# An antibody Fv against a YlbF family regulator

The target is a YlbF family regulator from Chloroflexota: MNDQVNEDIEIASSSIVKQSARDFAAAIAETPQFKAFEQAAYAFRNDQAAQQAMQALQQKQQSLRPLMQLNALNNIQREELLELQSAFTSQPVVQEYFSAQVELTTLCQALGDELSGAIGLNYAAACVASCCG

Starting Fv, with heavy (H:) and light (L:) chains each numbered sequentially: VH: QVHLVQSGAEVKEPGSSVTVSCKASGGDVDYLYVSWVRQAPGQGLEWMGGILIRHQKATSAQRFQGRVTFTADESTTTVYMDLSSLRSDDTAVYYCARLSFVLFLSSSSSVQQIIDSWGQGTLVTVSS VL: EIVMTQSPATLSLSSGERATLSCRASRSVSDAVAWYQQKPGQAPRLLIYDELLTRTGFSARFAGSGSGTEFTLTISSLQSEDSAIYYCQQLNLFRTVTFGQGTKVEIK

This is the structural model for those sequences.
């Protein structure tokens, strides 16, 4: 590569842009939102009642998947799925985890909006950034 | 199951302000995110913003920023929507609505929010 | 910001016919949308999301499908109580909520 040619053509290199993105991601990792998400994720993964409730919901959904694909669930099966989902999402540790996730993704959306304003592009439409999920 | 009960209808002058309350009861109300949606006569649904009661954290849709304020009283699980500088085109039914978390089968651990409960609506009429 | 576009604006069909309501998102944010039913003078109510059906006697007649930016609500056999306005909503991870403009279903 000839770096001296770049003096006549003033464009940012891909490596400079990539390093700026890594520095930005490292800064996100230091935010209160990310730290709260890490703590909530740890608590969620280690809560036996929440994990058992999630597993019960996922197992029931998987067992009913063929009927769901045929649009053939009866009312009892639909009510059972809704009750299992409510039993899972009502767990305090699940609420903390989801709320922390929403706070982190809200931060990412705000940063995406800032970038879109600065460069005149719809950043969210053009990007599959890890911060957005 | 969460129930949302709103304050009664209001008739207001242009340039004034209105406060609509929304009291949540029943079910698990500890982590309640309340959204506000309005509907002008014969029109569709328009999201205005919302508030997480526990942390008093509010978000407003950009078109209402500067005019709308959301507050909450955690002790009574009541949220308030204050809309100022009222205009005739603010005549609408105002709904409070609970955002609830769901987990999708088709996506490993993907969490989403849906509206699973709506208040009865509050008609605000701005006459002149 | 996501724009949700519903079509048609009005769907007039006879009782027992199959209704197909379309909803298109300006970009993909989620693999699913939620659908709401609103009757005159009432608040909207959650009808269906993703592959899960809401609890009600008419849930078996309602089916949601689609992914990416194209979504469909189907009513397999229209009944008189299905006359309403139907709204789609992109499922929202960022507490920002976007509705389609609605499709009015009328029974002739």
């Amino acid at each position: 590569m000839n770096d001296q040619v770049n003096e006549d053509i003033e464009i940012a290199s891909s490596s400079i842009v990539k390093q700026s993105a890594r520095d930005f991601a490292a800064a996100i990792a230091e935010t209160p939102q990310f730290k709260a998400f890490e703590q909530a994720a740890y608590a969620f993964r280690n809560d036996q009642a929440a994990q058992q409730a999630m597993q019960a919901l996922q197992q029931k959904q998987q067992s009913l998947r063929p009927l769901m694909q045929l649009n053939a669930l009866n009312n009892i099966q639909r009510e059972e799925l809704l009750e299992l989902q409510s039993a899972f999402t009502s767990q305090p540790v699940v609420q903390e985890y989801f709320s922390a996730q929403v706070e982190l993704t809200t931060l990412c959306q705000a940063l995406g909006d800032e970038l879109s304003g600065a460069i005149g592009l719809n950043y969210a439409a053009a990007c599959v950034a890890s911060c957005c999920g | 199951q969460v129930h949302l009960v709103q304050s009664g209808a209001e008739v207001k002058e242009p340039g004034s302000s209105v406060t609509v309350s929304c009291k949540a009861s029943g079910g698990d109300v500890d982590y309640l995110y309340v959204s506000w949606v309005r509907q002008a006569p014969g029109q569709g649904l328009e999201w205005m913003g919302g508030i997480l009661i526990r942390h008093q954290k509010a978000t407003s849709a950009q078109r209402f920023q500067g005019r709308v304020t959301f507050t909450a009283d955690e002790s009574t699980t009541t949220v308030y929507m204050d809309l100022s500088s009222l205009r005739s085109d603010d005549t609408a039914v105002y709904y409070c609505a609970r955002l609830s978390f769901v987990l999708f089968l088709s996506s490993s651990s993907s969490v989403q929010q849906i509206i699973d409960s709506w208040g009865q609506g509050t008609l605000v009429t701005v006459s002149s | 910001e996501i724009v949700m576009t519903q079509s048609p604006a009005t769907l007039s069909l006879s009782s027992g016919e199959r209704a197909t309501l379309s909803c298109r998102a300006s970009r993909s944010v989620s693999d699913a949308v939620a659908w709401y039913q609103q009757k005159p003078g009432q608040a909207p109510r959650l009808l269906i999301y993703d592959e899960l059906l809401t609890r009600t006697g008419f849930s078996a007649r309602f089916a949601g499908s689609g992914s990416g930016t194209e979504f469909t609500l189907t009513i397999s056999s229209l009944q008189s109580e299905d006359s309403a306005i139907y709204y789609c909503q992109q499922l929202n991870l960022f507490r920002t909520v976007t509705f389609g403009q609605g499709t009015k279903v009328e029974i002739k």

Structures and binding changes here are all computed from predicted interfaces, not measured.

## The light-chain loops and their heavy-chain neighbours

The first mutant combines L:Tyr49Ile, L:Phe94Pro and L:Arg95Lys. L:Tyr49 hydrogen-bonds to the target's Gln85 (target residues carry no prefix). In CDR-L3, L:Phe94 rests on Thr105 and Gln109, while L:Arg95 touches Val102 and forms a salt bridge with Glu103. Predicted binding is essentially unchanged, so the start remains the incumbent. Isoleucine loses the hydrogen bond, but proline meets Val102 and Thr105, and lysine keeps the salt bridge. A new bridge from H:Arg54 to Glu96 may offset the loss.

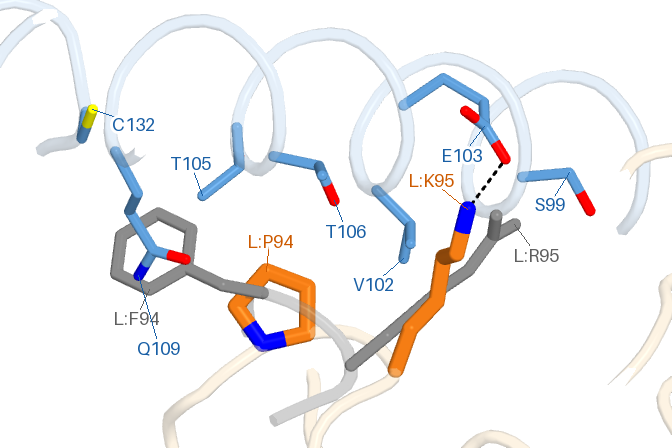
L:Phe94Pro and L:Arg95Lys near Val102, Glu103 and Thr105, with old side chains gray, new ones orange and target residues blue. Only one of the repeated predictions is pictured each time, with dashes for its possible hydrogen bonds; the text counts only contacts that most of the models share.

H:Leu103Glu and L:Leu52Glu replace leucines that contact Phe88 and Met68, respectively. The predicted effect is strongly negative, and no reliable pose emerges. Both put a charge against a nonpolar partner, which probably costs hydration with little in return.

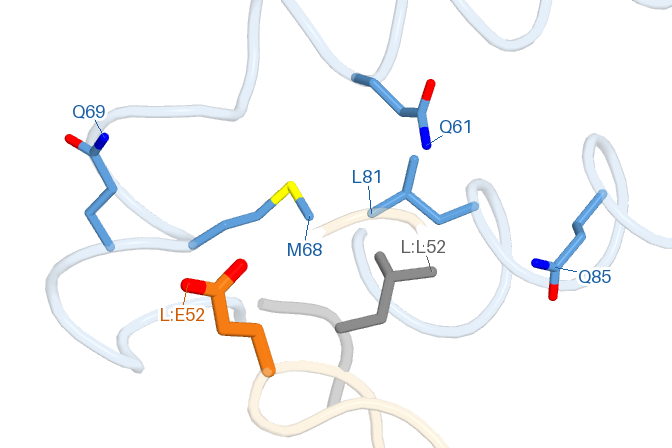
L:Leu52Glu near Gln61, Met68 and Leu81.

Next come H:Tyr31Ser and L:Thr54Val. The CDR-H1 tyrosine lies against Gln95 and Glu96, hydrogen-bonding to the latter, while the threonine only grazes Arg78 and Leu82. This mutant is predicted to bind worse and cannot be placed with confidence. Serine may be too short to replace the tyrosine's contacts, though valine also removes a hydroxyl.

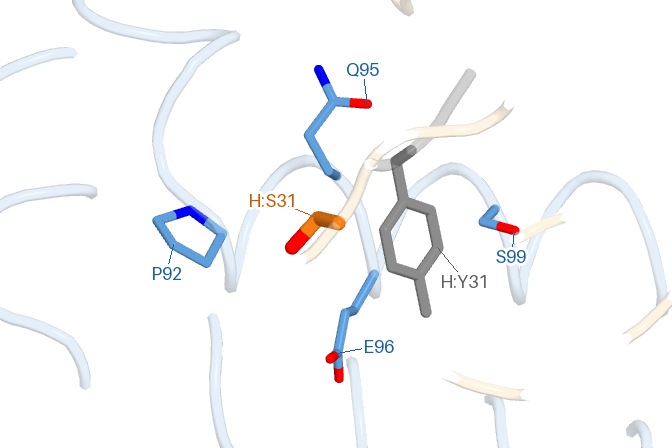
H:Tyr31Ser near Gln95 and Glu96.

## CDR-H3 and the CDR-L2 region

H:Phe101Ile, L:Tyr49Arg and L:Glu51Asp alter a CDR-H3 ring lying against Phe98 and Val102, the hydrogen-bond partner of Gln85, and a glutamate with no stable contact. The mutant underperforms in silico, leaving its pose uncertain. Branched isoleucine may fit that surface less well than a flat ring, but it is not tested alone.

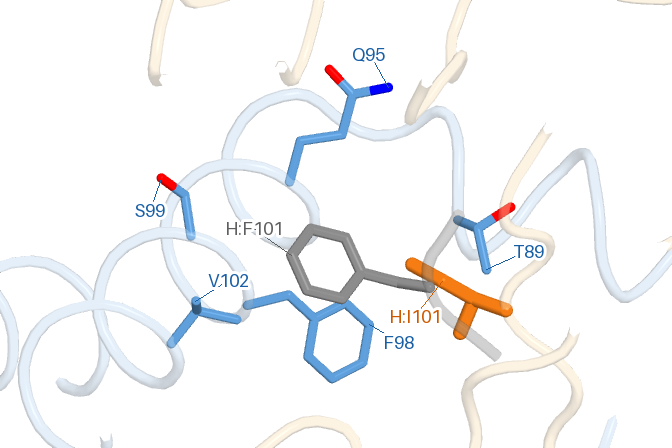
H:Phe101Ile near Phe98 and Val102.

H:Phe101Ser changes the same ring, alongside H:Leu105Phe at a leucine touching Gln61. Predicted binding is weaker, again without a dependable pose. Serine offers little to the hydrophobic Phe98 and Val102, and the added bulk at H:105 could also be awkward.

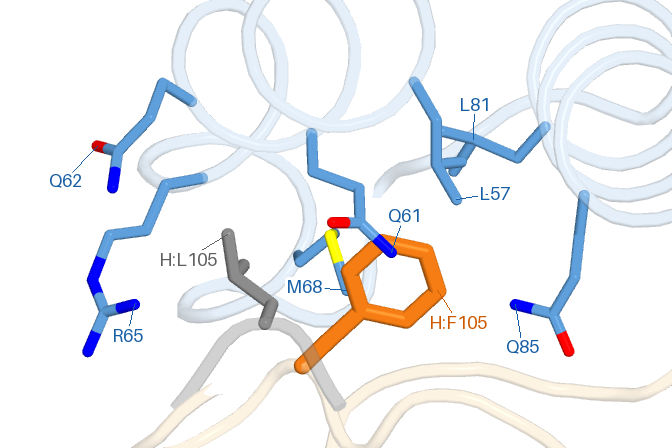
H:Leu105Phe laid onto the earlier design's pose, near Leu57, Gln61 and Arg65.

L:Glu51Asp and L:Leu53Pro change two CDR-L2 residues that contribute little: the glutamate has no lasting partner, and the leucine just brushes Arg78 and Leu82. The predicted effect is neutral, and the incumbent stays. Aspartate now meets Met68, and proline meets Leu73, Arg78 and Leu81. Loss of the L:Arg95–Glu103 salt bridge may cancel these gains.

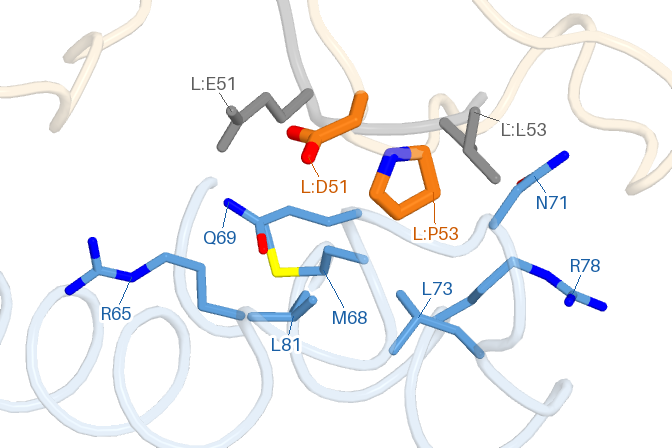
L:Leu53Pro and L:Glu51Asp near Met68, Leu73, Arg78 and Leu81.

H:Phe101Pro, H:Leu105Gly and H:Val111Pro rework CDR-H3, where the original residues contact Phe98 and Val102, Gln61, and Phe98, respectively. This mutant performs about like the incumbent in silico and does not replace it. The pose shifts: H:Pro101 meets Thr89 and Phe98, H:Pro111 meets Tyr97, and glycine only skims Gln61 and Arg65. H:Tyr33 picks up Val102 as CDR-L3 loses contacts. An aromatic at H:101 thus seems dispensable if the interface rearranges.

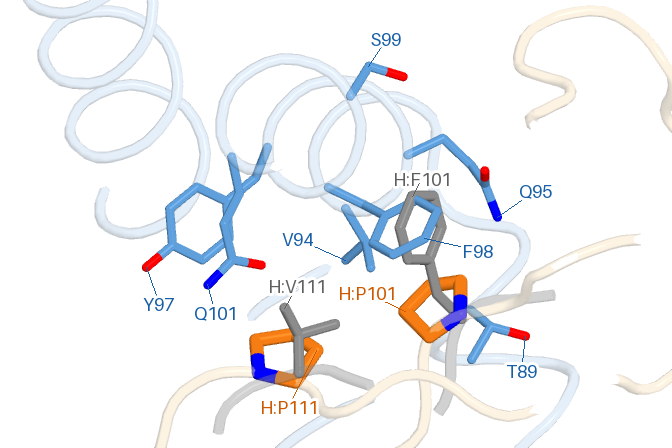
H:Phe101Pro and H:Val111Pro near Thr89, Tyr97 and Phe98.

L:Tyr49Asn shortens the partner of Gln85, and L:Arg55Thr replaces a residue in faint contact with Leu82. The predicted effect is negative, with no trustworthy pose. The old contacts don't explain this well, since the isoleucine mutant gave up the same hydrogen bond without an overall penalty.

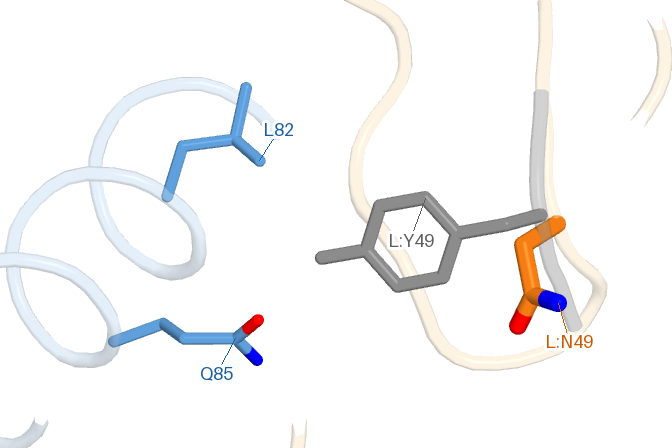
L:Tyr49Asn laid onto the earlier design's pose, near Leu82 and Gln85.

## The Gln95 to Val102 helix and the Phe88 patch

H:Tyr31His changes the ring beside Gln95 and Glu96, while H:Leu103Gly removes the side chain touching Phe88. The pair is predicted to bind worse, and its placement is unresolved. Glycine may both uncover Phe88 and loosen the loop, and histidine may lack tyrosine's reach.

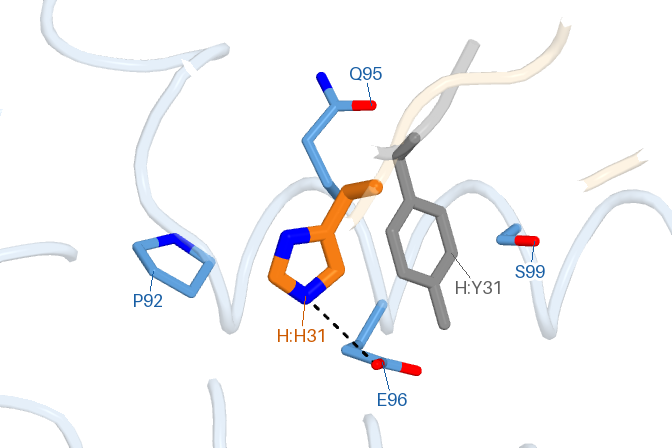
H:Tyr31His near Pro92, Gln95 and Glu96.

H:Phe101Tyr adds a hydroxyl to the ring on Phe98 and Val102, and L:Tyr49Arg again replaces the partner of Gln85. This mutant outperforms the start in silico and becomes the incumbent. H:Tyr101 contacts Gln95 and Phe98 and hydrogen-bonds to the Ser99 backbone, while arginine preserves the bond to Gln85. Glu96 trades its bond with H:Tyr31 for one with H:His55 and a salt bridge with H:Arg54. Those also appeared in the neutral first mutant, so they probably aren't the whole explanation. Arginine's success here suggests that its partners caused the earlier setback.

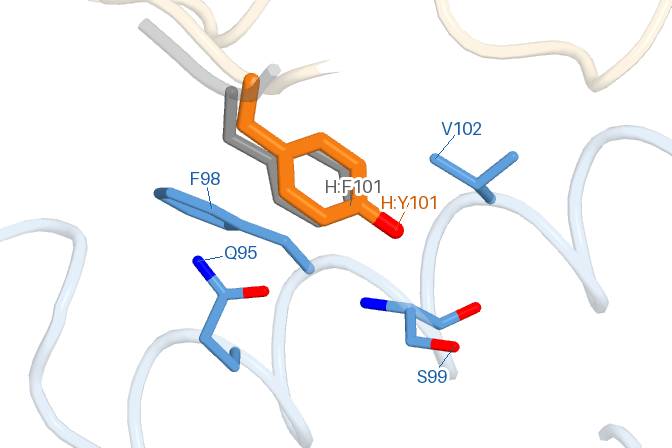
H:Phe101Tyr near Gln95, Phe98, Ser99 and Val102.

## The tip of CDR-H3 and its surroundings

H:Leu105Asn replaces a leucine now touching Gln61 and Leu81, and H:Ser106Phe enlarges a serine with no regular contact. Predicted binding is much weaker, and the model settles on no clear pose. A polar amide may suit the leucine's site poorly, or the new ring may not fit.

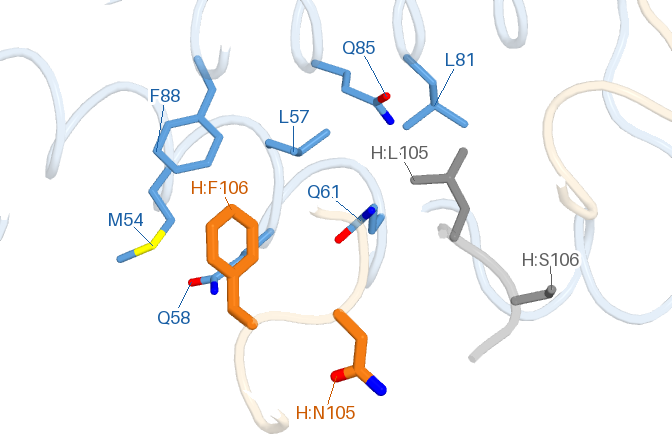
H:Ser106Phe and H:Leu105Asn laid onto the earlier design's pose, near Leu57, Gln61 and Leu81.

H:Tyr101Phe is paired with H:Ser106Phe, removing the hydroxyl from the residue that contacts Gln95, Phe98 and the Ser99 backbone while again enlarging the unengaged serine. The mutant underperforms badly in silico, with no convincing pose. Phenylalanine at H:101 worked in the start, which casts some suspicion on H:Phe106 in this setting, though the lost hydrogen bond could matter too.

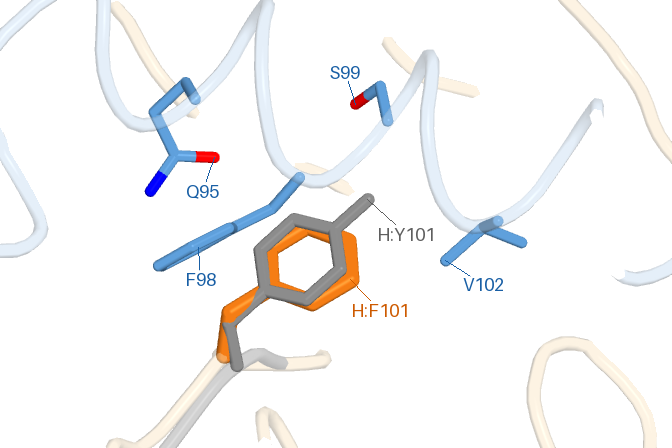
H:Tyr101Phe near Gln95, Phe98 and Ser99.

H:Leu105Asn, at the contact with Gln61 and Leu81, now comes with L:Leu93Ile, at a residue whose backbone hydrogen-bonds to Thr105. The mutant is predicted to bind far worse and has no well-defined pose. Asparagine is common to two large drops, yet glycine was tolerated in a rearranged loop, so lost leucine contacts may not be the whole cause. Isoleucine's branching could also disturb the CDR-L3 backbone.

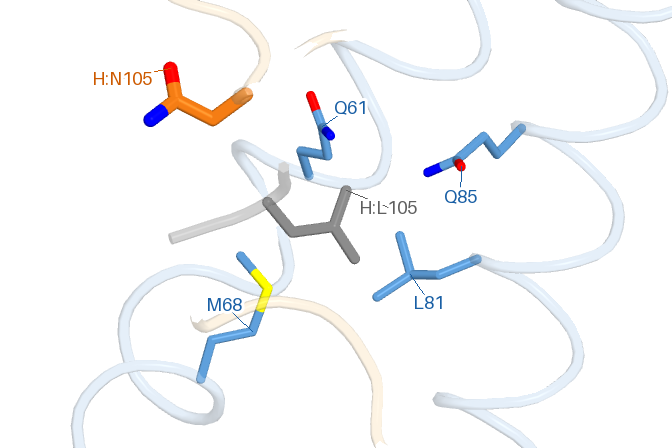
H:Leu105Asn laid onto the earlier design's pose, near Gln61, Met68 and Leu81.

H:Arg54Asn, H:Leu103Val and L:Leu53Tyr arrive together. The arginine forms a salt bridge with Glu96, H:Leu103 touches Phe88 and bonds through its backbone to Gln85, and L:Leu53 rests on Arg78. The predicted effect is positive, making this the new incumbent. Asparagine hardly reaches Glu96, but valine contacts Leu57, Phe88 and Phe98, with backbone bonds to both Gln61 and Gln85. Tyrosine lies against Leu82 and hydrogen-bonds to Gln85, while H:Leu105 moves to Met54, Leu57 and Gln58. The shorter, still hydrophobic valine may let the loop seat more closely, although no substitution can be credited alone.

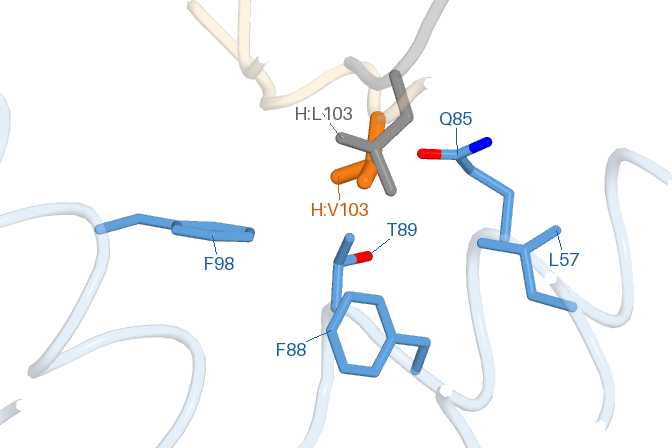
H:Leu103Val near Leu57, Gln85, Phe88 and Phe98.

H:Tyr101Phe and H:Ser106Phe are tried on this background, where the tyrosine contacts Gln95 and Phe98 and the serine still lacks a partner. This time predicted binding is stronger, and both are kept. The pose shifts, with H:Phe101 adding Val102 and H:Phe106 spreading across Gln61, Arg65 and Met68. H:Tyr33, H:Trp47 and H:Leu52 gain contacts as CDR-L3 gives some up. The same pair fared very poorly before, so the intervening substitutions presumably let the loop accommodate it.

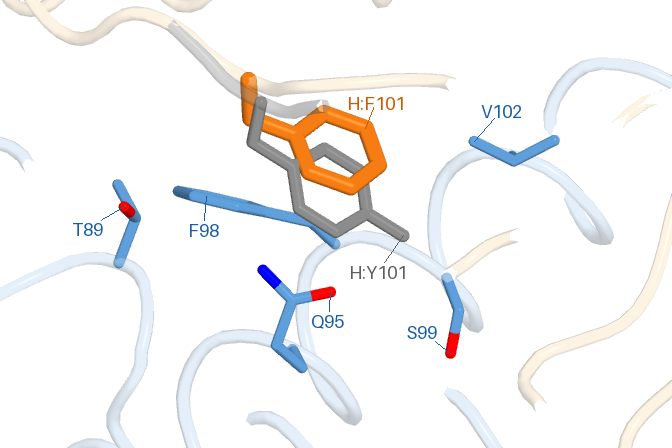
H:Tyr101Phe near Gln95, Phe98 and Val102.

## The whole interface

That mutant is the best overall. It is predicted to bind far better than the start, with moderate confidence in the interface. It carries H:Arg54Asn, H:Leu103Val, H:Ser106Phe, L:Tyr49Arg and L:Leu53Tyr, with H:101 back to phenylalanine.

Final design: VH: QVHLVQSGAEVKEPGSSVTVSCKASGGDVDYLYVSWVRQAPGQGLEWMGGILINHQKATSAQRFQGRVTFTADESTTTVYMDLSSLRSDDTAVYYCARLSFVVFLFSSSSVQQIIDSWGQGTLVTVSS VL: EIVMTQSPATLSLSSGERATLSCRASRSVSDAVAWYQQKPGQAPRLLIRDELYTRTGFSARFAGSGSGTEFTLTISSLQSEDSAIYYCQQLNLFRTVTFGQGTKVEIK

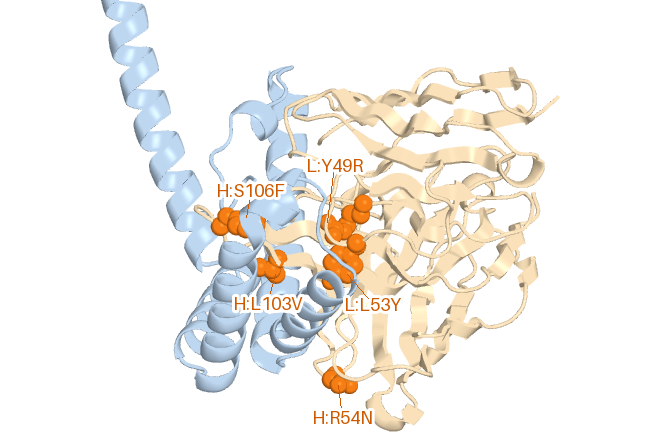
The final complex, with the target pale blue, the binder pale orange and side chains that differ from the start as orange spheres.

The predictions favor a hydrophobic CDR-H3 on this helical surface. That means an aromatic at H:101 against Gln95, Phe98 and Val102, a compact nonpolar residue at H:103 against Phe88 and Phe98, and leucine at H:105 against Met54, Leu57 and Gln58. Backbone hydrogen bonds to Gln58, Gln61 and Gln85 accompany this packing. Phenylalanine at H:106 covers Arg65 and Met68, but is favored only on the background containing H:Asn54, H:Val103 and L:Tyr53.

Around that core, they favor tyrosine at H:31 by Pro92 and Gln95, a hydrogen-bonding partner for Glu96 such as H:His55, and tyrosine at L:53 by Leu82. The salt bridges to Glu96 and Glu103 appear expendable. They disfavor glutamate against Phe88 or Met68, glycine at H:103, serine or isoleucine at H:101, asparagine at H:105 and smaller residues at H:31, though each was tested only alongside other substitutions.